# Edits to a nanobody designed against a methylated-DNA--protein-cysteine methyltransferase

The starting design is a 123-residue nanobody (VHH) modelled against methylated-DNA--protein-cysteine methyltransferase from unclassified candidate division Zixibacteria, which it meets with all three CDR loops and part of its framework. All structures and binding effects described here are computed predictions, not experimental observations.

Target sequence: MKKIYYTAMDTELGKIYLAGSDKGLKKLALHSREWHKFVEKVGKENRAKLVLEEGQLKNILKKLKNYLAGEKVEFKEKLDWEGFTPFQKKVWAQMLKIPYGQTRNYKWLAEKIKIKSPRAVGQACGSNPLPIVVPCHRVIASDGSLGGFGGGLGLKAKLLNLEGK

Starting design: QVQLVESGGGLVQAGGSLRLSCAASGATLSGFIVTWFRQAPGKEREFVAAVALRDGSTTYLPSVKGRFTISRDNAKNTVYLQMSSLKPEDTAVYYCGGTRLPSGATGTIKAYWGQGTQVTVSS

Predicted complex (target, then binder):
């Protein structure tokens, strides 16, 4: 029986939901709809159980609060990407290298992982289970426009503005 | 030094209209994302609308979509928020934020804010 710990926190972005396992952070949902989809997915996995336990997630909640307050935060937590494709993990691992307050475009990301298709890379960015921690908001379109973002373009603009100094 | 100055706020009756302006000096807004936020007393700052000035793409808070329109005048280095069908719940201080995104493969984000303009919608 695999335990997945979860909690929620009220923030200036609204209520966010965070889940982790003994292997690391597993999900950060910026909307209740995304959270409910995650809960349904876990419920269909016969060998997993959601447990409300804030204590295991206290440190990451504090880091998220500080980040949203405008502090430069380095998220060094272990991540649990079990069940995702090698391609997705490769994209997300490369996104983790994008420094706070900087952007990269999808072409740069595709080149770094030796893929010819920025579109395929963009789809993987959009499937990111851990926004903010894995900084998909720091990836923009090659023409300098925002591009896509799973939490909505308004939220992406807000996060970029927060990191701009 | 880049400055953003909001104007056009005021008192208006419900159902009325206002146009807010965000005028920039110290840099042209090409390549910026210009975002309107609002904050009512005792509430968190809320995203309202954004325009990416490089391609003209826009996005809106769902509750204002269809009532508010963000637009630009490049010659005046100004972004507008046209607000129509105003409701008392739109009462807030409105802030213009500018985020300069690099056009290359890599770059540093720079962000700027105005001082805000008050919008009050009476019933």
């Amino acid at each position: 029986m695999k335990k997945i710990y979860y909690t929620a926190m009220d923030t200036e972005l609204g209520k966010i939901y965070l889940a982790g396992s003994d292997k690391g952070l597993k999900k950060l949902a910026l909307h209740s709809r995304e959270w409910h989809k995650f809960v349904e997915k876990v419920g269909k996995e016969n060998r997993a159980k959601l447990v409300l336990e804030e204590g295991q997630l206290k440190n990451i909640l504090k880091k998220l609060k500080n980040y949203l307050a405008g502090e430069k935060v380095e998220f060094k937590e272990k991540l649990d990407w079990e069940g995702f494709t090698p391609f997705q993990k490769k994209v997300w691992a490369q996104m983790l290298k994008i420094p706070y307050g900087q952007t990269r475009n999808y072409k740069w990301l595709a080149e770094k992982i030796k893929i010819k298709s920025p579109r395929a890379v963009g789809q993987a960015c959009g499937s990111n289970p851990l926004p903010i921690v894995v900084p998909c908001h720091r990836v923009i379109a090659s023409d300098g426009s925002l591009g896509g973002f799973g939490g909505g373009l308004g939220l992406k603009a807000k996060l970029l503005n927060l990191e701009g100094k | 030094q880049v400055q953003l100055v909001e104007s056009g706020g005021g008192l208006v009756q419900a159902g009325g209209s206002l146009r807010l302006s965000c005028a920039a000096s110290g840099a042209t807004l090409s390549g910026f994302i210009v975002t309107w936020f609002r904050q009512a007393p005792g509430k968190e700052r809320e995203f309202v609308a954004a325009v990416a000035l490089r391609d003209g793409s826009t996005t809106y808070l769902p509750s204002v979509k269809g009532r508010f329109t963000i637009s630009r005048d490049n010659a005046k280095n100004t972004v507008y928020l046209q607000m129509s069908s105003l409701k008392p719940e739109d009462t807030a201080v409105y802030y213009c934020g500018g985020t300069r995104l690099p056009s290359g493969a890599t770059g540093t984000i720079k962000a700027y804010w105005g001082q805000g303009t008050q919008v009050t919608v009476s019933s």

Numbering is sequential along each chain and follows no antibody scheme. In CDR3, binder Ala105, Gly107 and Ile109 form backbone hydrogen bonds with target Asn105, Thr103 and Gly101, respectively. Binder Ile33 and Leu101 touch target Leu146, while binder Thr99, Leu101 and Ile109 gather around target Leu160. CDR2 reaches target Asp143 and Gly144, and framework residues Phe47, Phe37 and Trp113 rest on the target helix at Gly154, Lys158 and Asn161. Each mutant is made from, and compared with, the best design so far, called the incumbent.

(1) The edit p.Ile109Thr scores below the starting design. Threonine keeps the backbone bond to target Gly101 and adds a side-chain bond there, but gives up packing against target Gly101, Gln102, Thr103, Leu160 and Gly164. The extra hydrogen bond apparently cannot replace that nonpolar coverage.

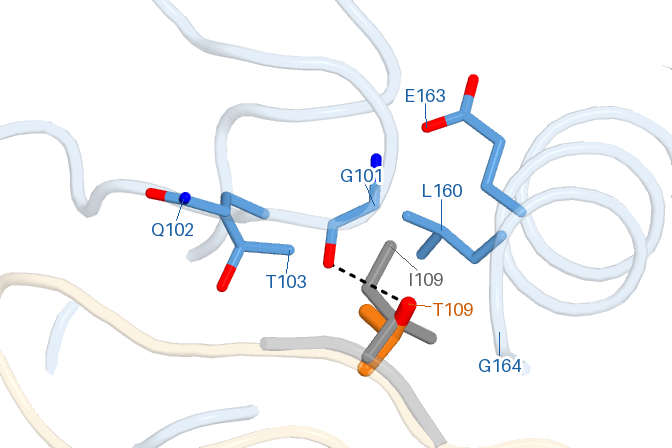
Binder p.Ile109Thr, with the old side chain in gray, the new one in orange, and target residues including Gly101, Thr103 and Leu160 in blue. Throughout, dashed lines are the polar contacts of just the one model drawn; some don't hold up in repeat predictions, and the text doesn't count them.

(2) The CDR3 mutant p.Gly107Gln/p.Tyr112Gly ranks far lower. It cannot be placed reliably, so its contacts are unknown. Binder Gly107 previously bonds to target Thr103, while binder Tyr112 has no stable target partner. Either edit could disturb the loop's shape.

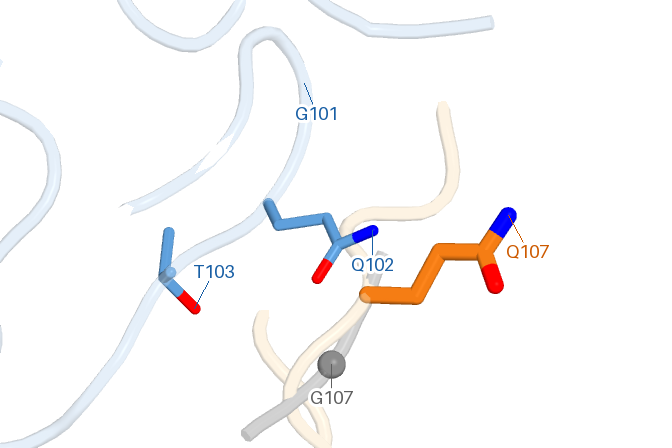
Binder p.Gly107Gln beside target Gly101, Gln102 and Thr103.

(3) With p.Thr59Asn, the prediction is essentially unchanged, and the incumbent stays. This CDR2 residue still touches target Gly154 and now reaches neighbouring Leu153, to no evident benefit.

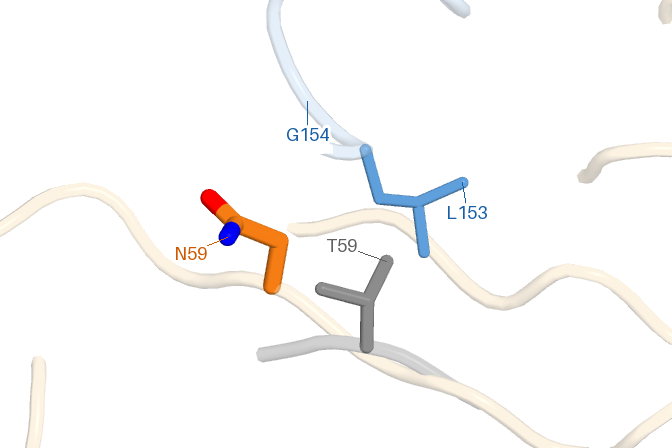
Binder p.Thr59Asn with target Leu153 and Gly154.

(4) The pair p.Leu101Tyr/p.Ile109Tyr comes out far behind in the prediction, with no dependable binding geometry. Both original side chains lie against target Leu160. Two larger rings with polar tips may fit poorly there, although their effects cannot be separated.

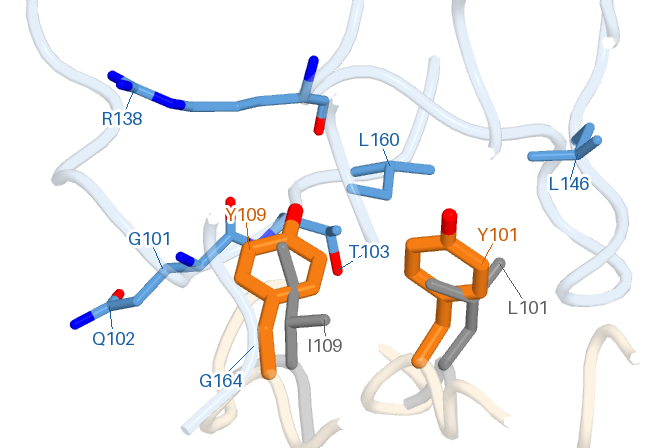
Binder p.Leu101Tyr/p.Ile109Tyr laid onto the earlier pose, near target Thr103, Arg138, Leu146 and Leu160.

(5) The mutant p.Thr106Tyr/p.Ile109Arg is predicted to bind far worse, and its placement is uncertain. In the incumbent, binder Thr106 leans on target Arg104 and binder Ile109 covers target Leu160. A charge on that nonpolar patch is a plausible cost, but the tyrosine may contribute.

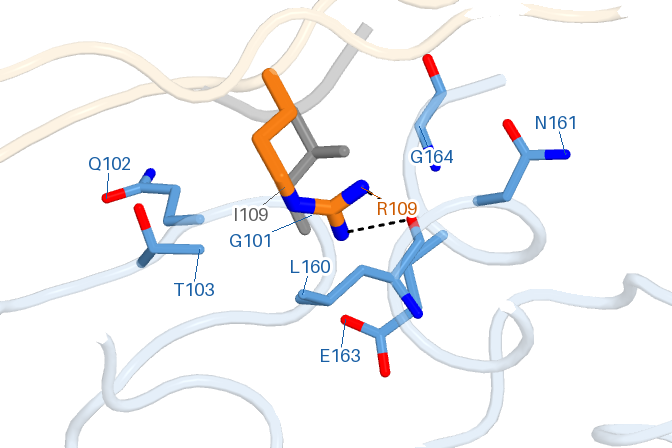
Binder p.Ile109Arg among target Gly101, Thr103, Leu160 and Glu163.

(6) Combining p.Ile33Leu/p.Ile109Val leaves the ranking about level, and neither edit is kept. In CDR1, Leu33 preserves the contacts with target Leu146 and Ala157. Binder Val109 loses target Gln102 and Thr103 but still covers Gly101, Leu160 and Gly164, and binder Ala111 gains a backbone bond to target Gly164. Since valine resembles threonine in shape, the contrast with mutant 1 suggests that nonpolar character matters at position 109.

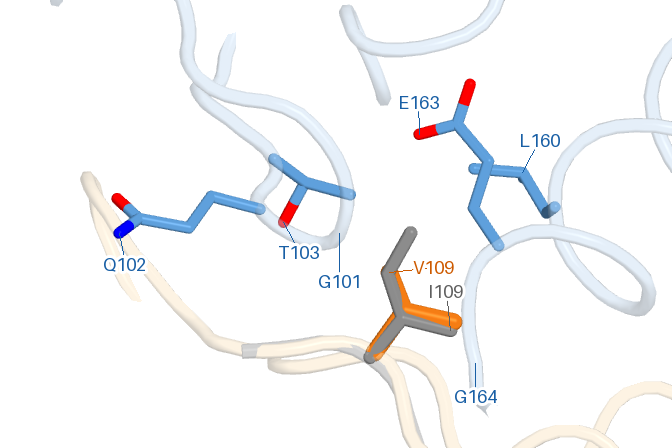
Binder p.Ile109Val with target Gly101, Thr103, Leu160 and Gly164.

(7) The edit p.Ala105Gly scores above the starting design and gives the new incumbent. Contact with target Trp108 goes, but the glycine backbone keeps its bond to target Asn105 and adds bonds to target Thr103 and Arg104. Binder Thr106 also gains a bond to the target Asn105 backbone. Glycine's flexibility probably lets CDR3 follow this stretch more closely.

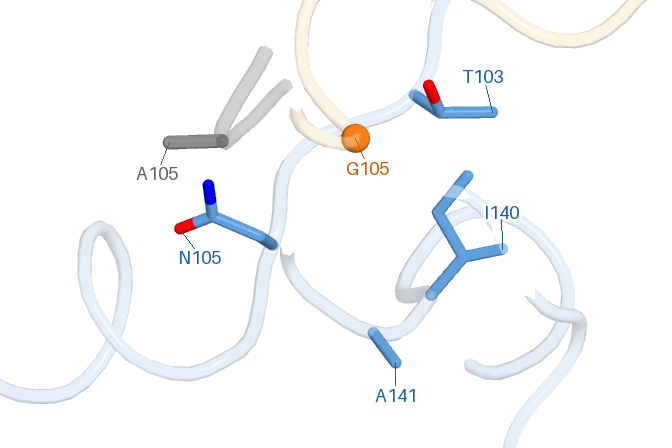
Binder p.Ala105Gly, with the old binder laid onto the new pose, near target Thr103, Asn105, Ile140 and Ala141.

(8) The mutant p.Asp55Val/p.Thr99Leu ranks higher, and both edits are carried forward. In CDR2, Asp55 only grazes target Ser145, whereas valine sits against target Asp143. In CDR3, Leu99 drops threonine's hydrogen bond to target Asn161 but still contacts that residue and Leu160. Removing an acid near an acid may help, as may more nonpolar bulk against the helix; neither edit is tested alone. Among other shifts, binder Ala111 gains a backbone bond to target Gly164, binder Ile109 reaches target Glu163, and binder Gly105 loses its bond to target Asn105.

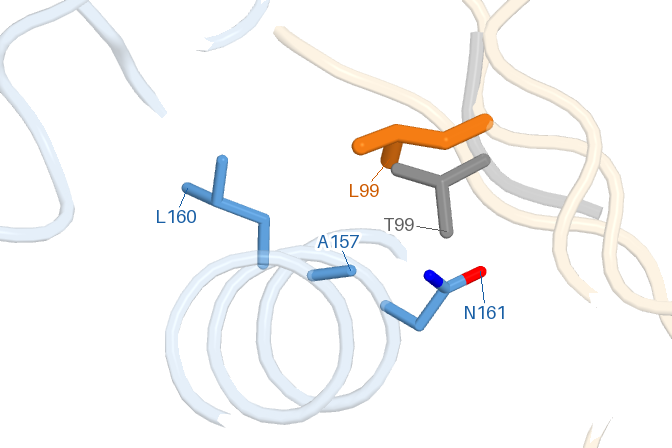
Binder p.Thr99Leu beside target Ala157, Leu160 and Asn161.

(9) With p.Gly105Val, the design scores far below the incumbent. Valine trades the backbone bonds to target Thr103 and Arg104 for the contacts alanine had, a backbone bond to target Asn105 and packing against Trp108. A side chain here seems to obstruct the arrangement that glycine allows.

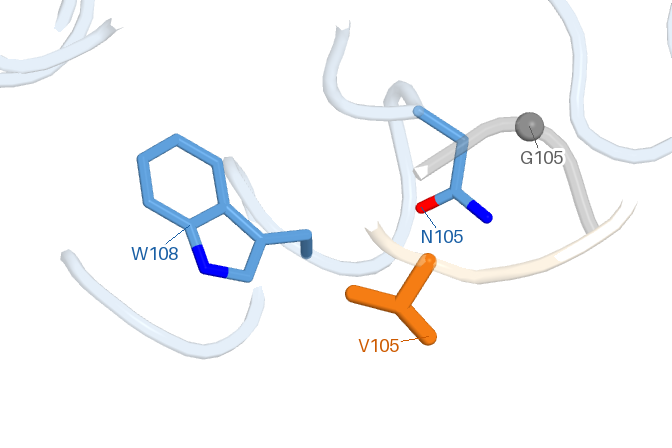
Binder p.Gly105Val, with the old binder laid onto the new pose, beside target Asn105 and Trp108.

(10) The CDR3 pair p.Leu101Pro/p.Thr108Met comes out behind in the prediction. Binder position 101 exchanges target Ile140 for Gly144, while methionine rests on target Gln102, which threonine only brushes. Losing the nonpolar contact with Ile140 may outweigh that gain.

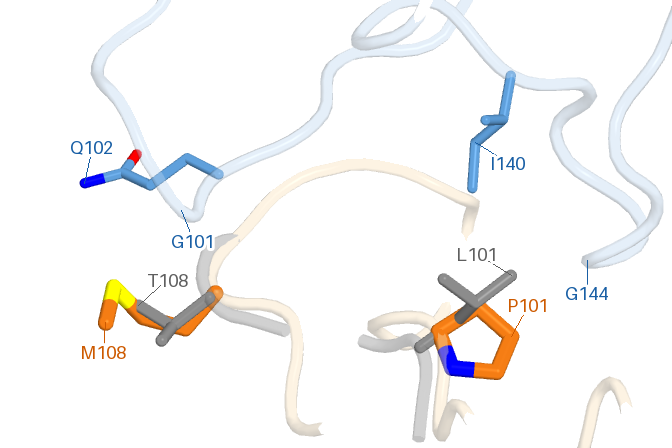
Binder p.Leu101Pro/p.Thr108Met with target Gly101, Gln102, Ile140 and Gly144.

(11) The edit p.Lys110Ser ranks lower. This CDR3 lysine only skims target Gly164 and Lys165, and serine still skims Gly164, while binder Gly105 regains its bond to target Asn105. These contacts do not explain the decline.

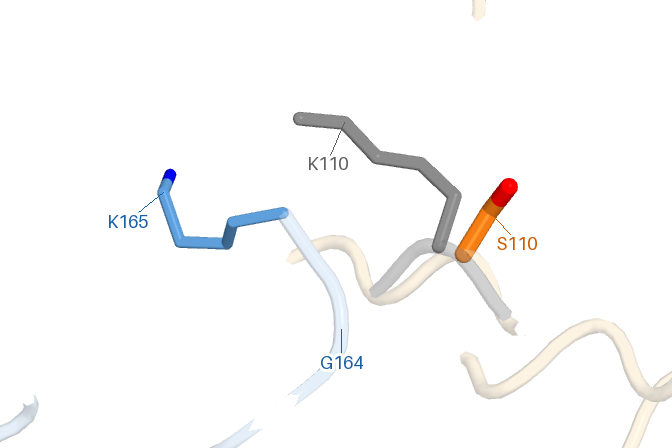
Binder p.Lys110Ser near target Gly164 and Lys165.

(12) For p.Ile33Arg/p.Val55Ala, predicted binding is much worse. Arginine still touches target Leu146 but brings a charge to a nonpolar partner, and alanine loses valine's contact with target Asp143. Either change could be responsible.

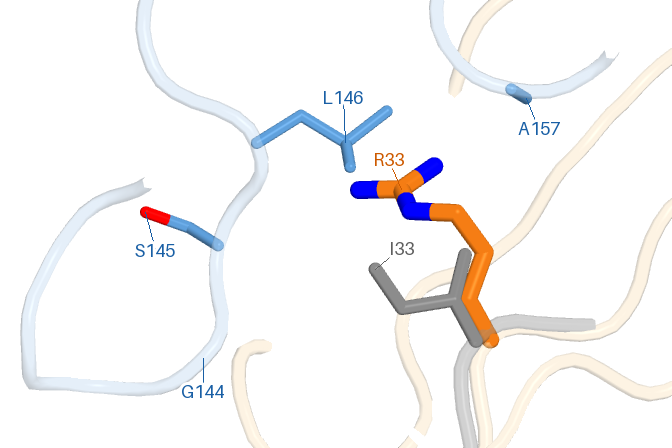
Binder p.Ile33Arg with target Gly144, Ser145, Leu146 and Ala157.

(13) The mutant p.Thr59Ser/p.Gly107His scores below the incumbent. Serine retains the contact that binder Thr59 now makes with target Leu153. Histidine keeps the backbone bond to target Thr103 and adds packing against Gln102 and Arg104, but binder Gly104 and Gly105 lose their bonds to target residues 103 to 105. Bulk at binder position 107 may displace the neighbouring backbone.

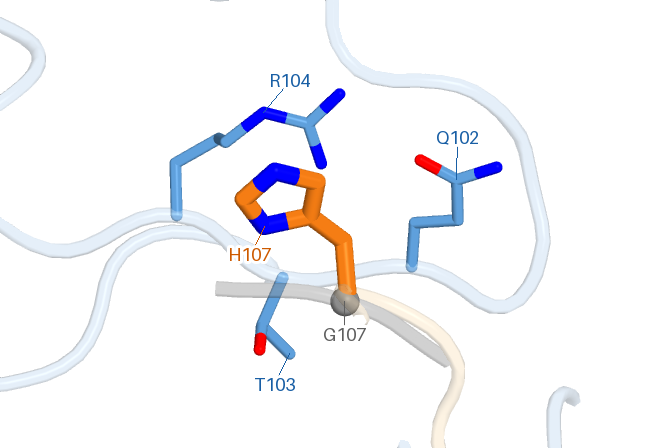
Binder p.Gly107His beside target Gln102, Thr103 and Arg104.

(14) The CDR2 pair p.Ala52Asn/p.Arg54Ile comes out ahead in the prediction and becomes the incumbent. Where alanine touches target Ser145, asparagine instead hydrogen-bonds to the backbone of target Gly144. Isoleucine maintains arginine's contact with that glycine using a shorter, uncharged side chain. The new bond is a plausible benefit, but the gain belongs to the pair.

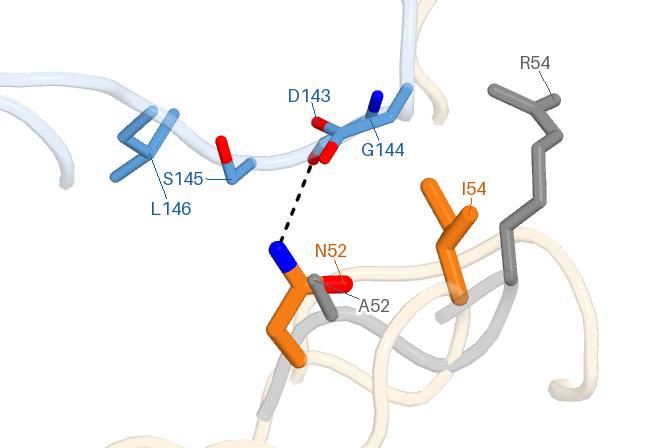
Binder p.Ala52Asn/p.Arg54Ile along target Asp143, Gly144, Ser145 and Leu146.

(15) With p.Gly107Val/p.Tyr112Arg, the design ranks far lower. The binder shifts, and its residue 107 loses the backbone bond to target Thr103 and meets target Lys165. Binder Thr108 gains bonds to target Gly101, but binder Phe37, Ile54 and Val55 lose contacts. Arginine, like the tyrosine it replaces, has no lasting target contact. A branched residue may disrupt the backbone pairing, though an indirect effect from position 112 remains possible.

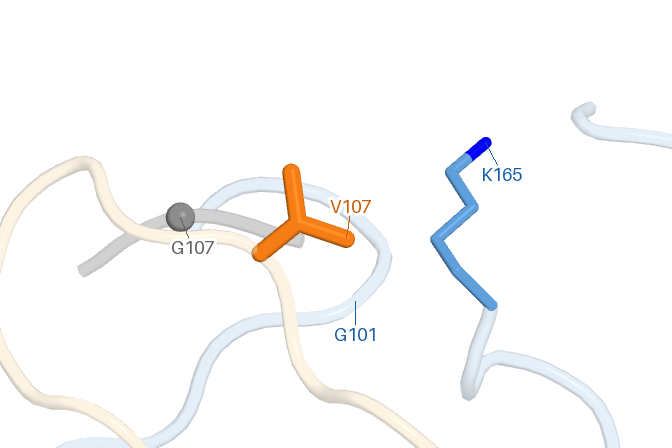
Binder p.Gly107Val, with the old binder laid onto the new pose, near target Gly101 and Lys165.

(16) Alone, p.Leu101Pro is predicted to bind far worse. Contact again moves from target Ile140 to Gly144. Binder Asn52 also loses its hydrogen bond, and binder Val55 and Ile109 lose target Asp143 and Glu163, respectively. Proline's constrained backbone may unsettle the wider interface, and it probably contributes to the result of mutant 10.

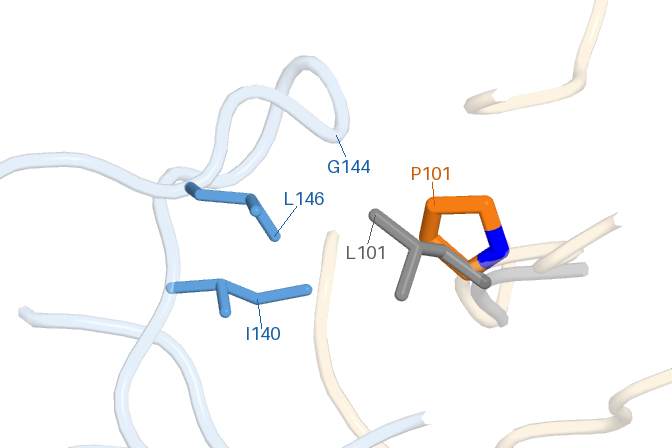
Binder p.Leu101Pro with target Ile140, Gly144 and Leu146.

(17) The pair p.Asn52Asp/p.Ile54Ala scores far below the incumbent. Aspartate touches target Ser145 and bonds to the backbone of Leu146 in place of Gly144. Alanine loses contact with target Gly144, and binder Val55 leaves target Asp143. Negative charge near Asp143 and reduced packing are both possible causes.

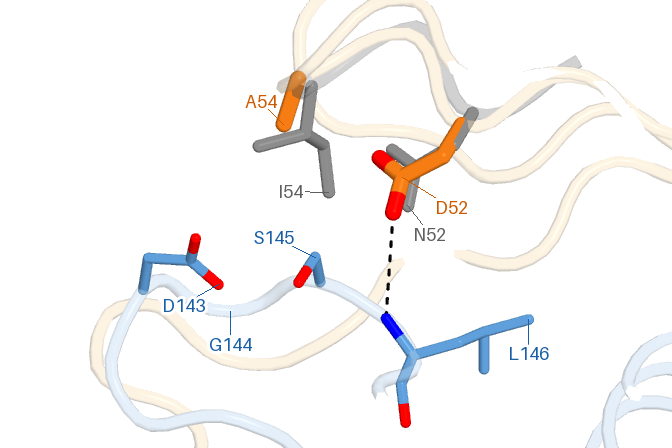
Binder p.Asn52Asp/p.Ile54Ala along target Asp143, Gly144, Ser145 and Leu146.

The best design overall is mutant 14, which carries p.Ala52Asn/p.Arg54Ile/p.Asp55Val/p.Thr99Leu/p.Ala105Gly. It ranks far higher than the starting design, and its interface is predicted with confidence.

Final design: QVQLVESGGGLVQAGGSLRLSCAASGATLSGFIVTWFRQAPGKEREFVAAVNLIVGSTTYLPSVKGRFTISRDNAKNTVYLQMSSLKPEDTAVYYCGGLRLPSGGTGTIKAYWGQGTQVTVSS

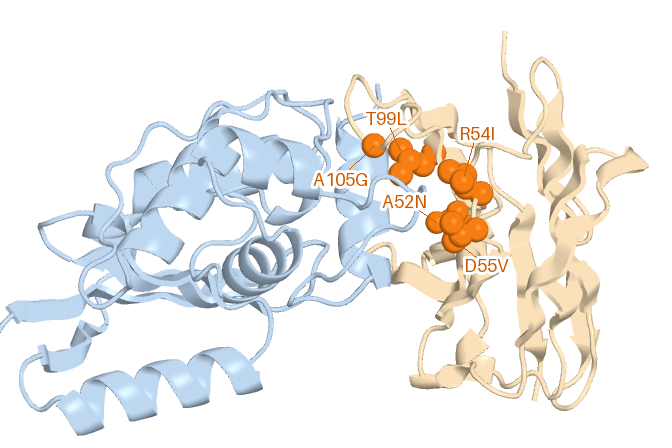
The final complex, with the target in pale blue, the binder in pale orange, and side chains that differ from the start as orange spheres.

Against this target, the predictions favor a CDR3 whose backbone pairs with target Gly101 to Asn105, with glycine at binder position 105 and probably 107. They favor aliphatic side chains around that segment: binder Leu101 against target Ile140, and binder Leu99 and Ile109 against target Leu160, with valine apparently tolerated at 109. Along target Asp143 to Leu146, paired edits point to a neutral hydrogen-bonding residue at binder position 52 and branched nonpolar residues at 33, 54 and 55. Binder Lys110 is preferred to serine for unclear reasons, and the framework aromatics Phe37, Phe47 and Trp113, never varied, cover the target helix. The predictions disfavor side chains at binder position 105, proline at 101 and threonine at 109. Less directly, they also argue against bulk at 107, tyrosine at 101 or 109, arginine at 33 or 109, acids at 52 or 55, and trimming 54 or 55 to alanine.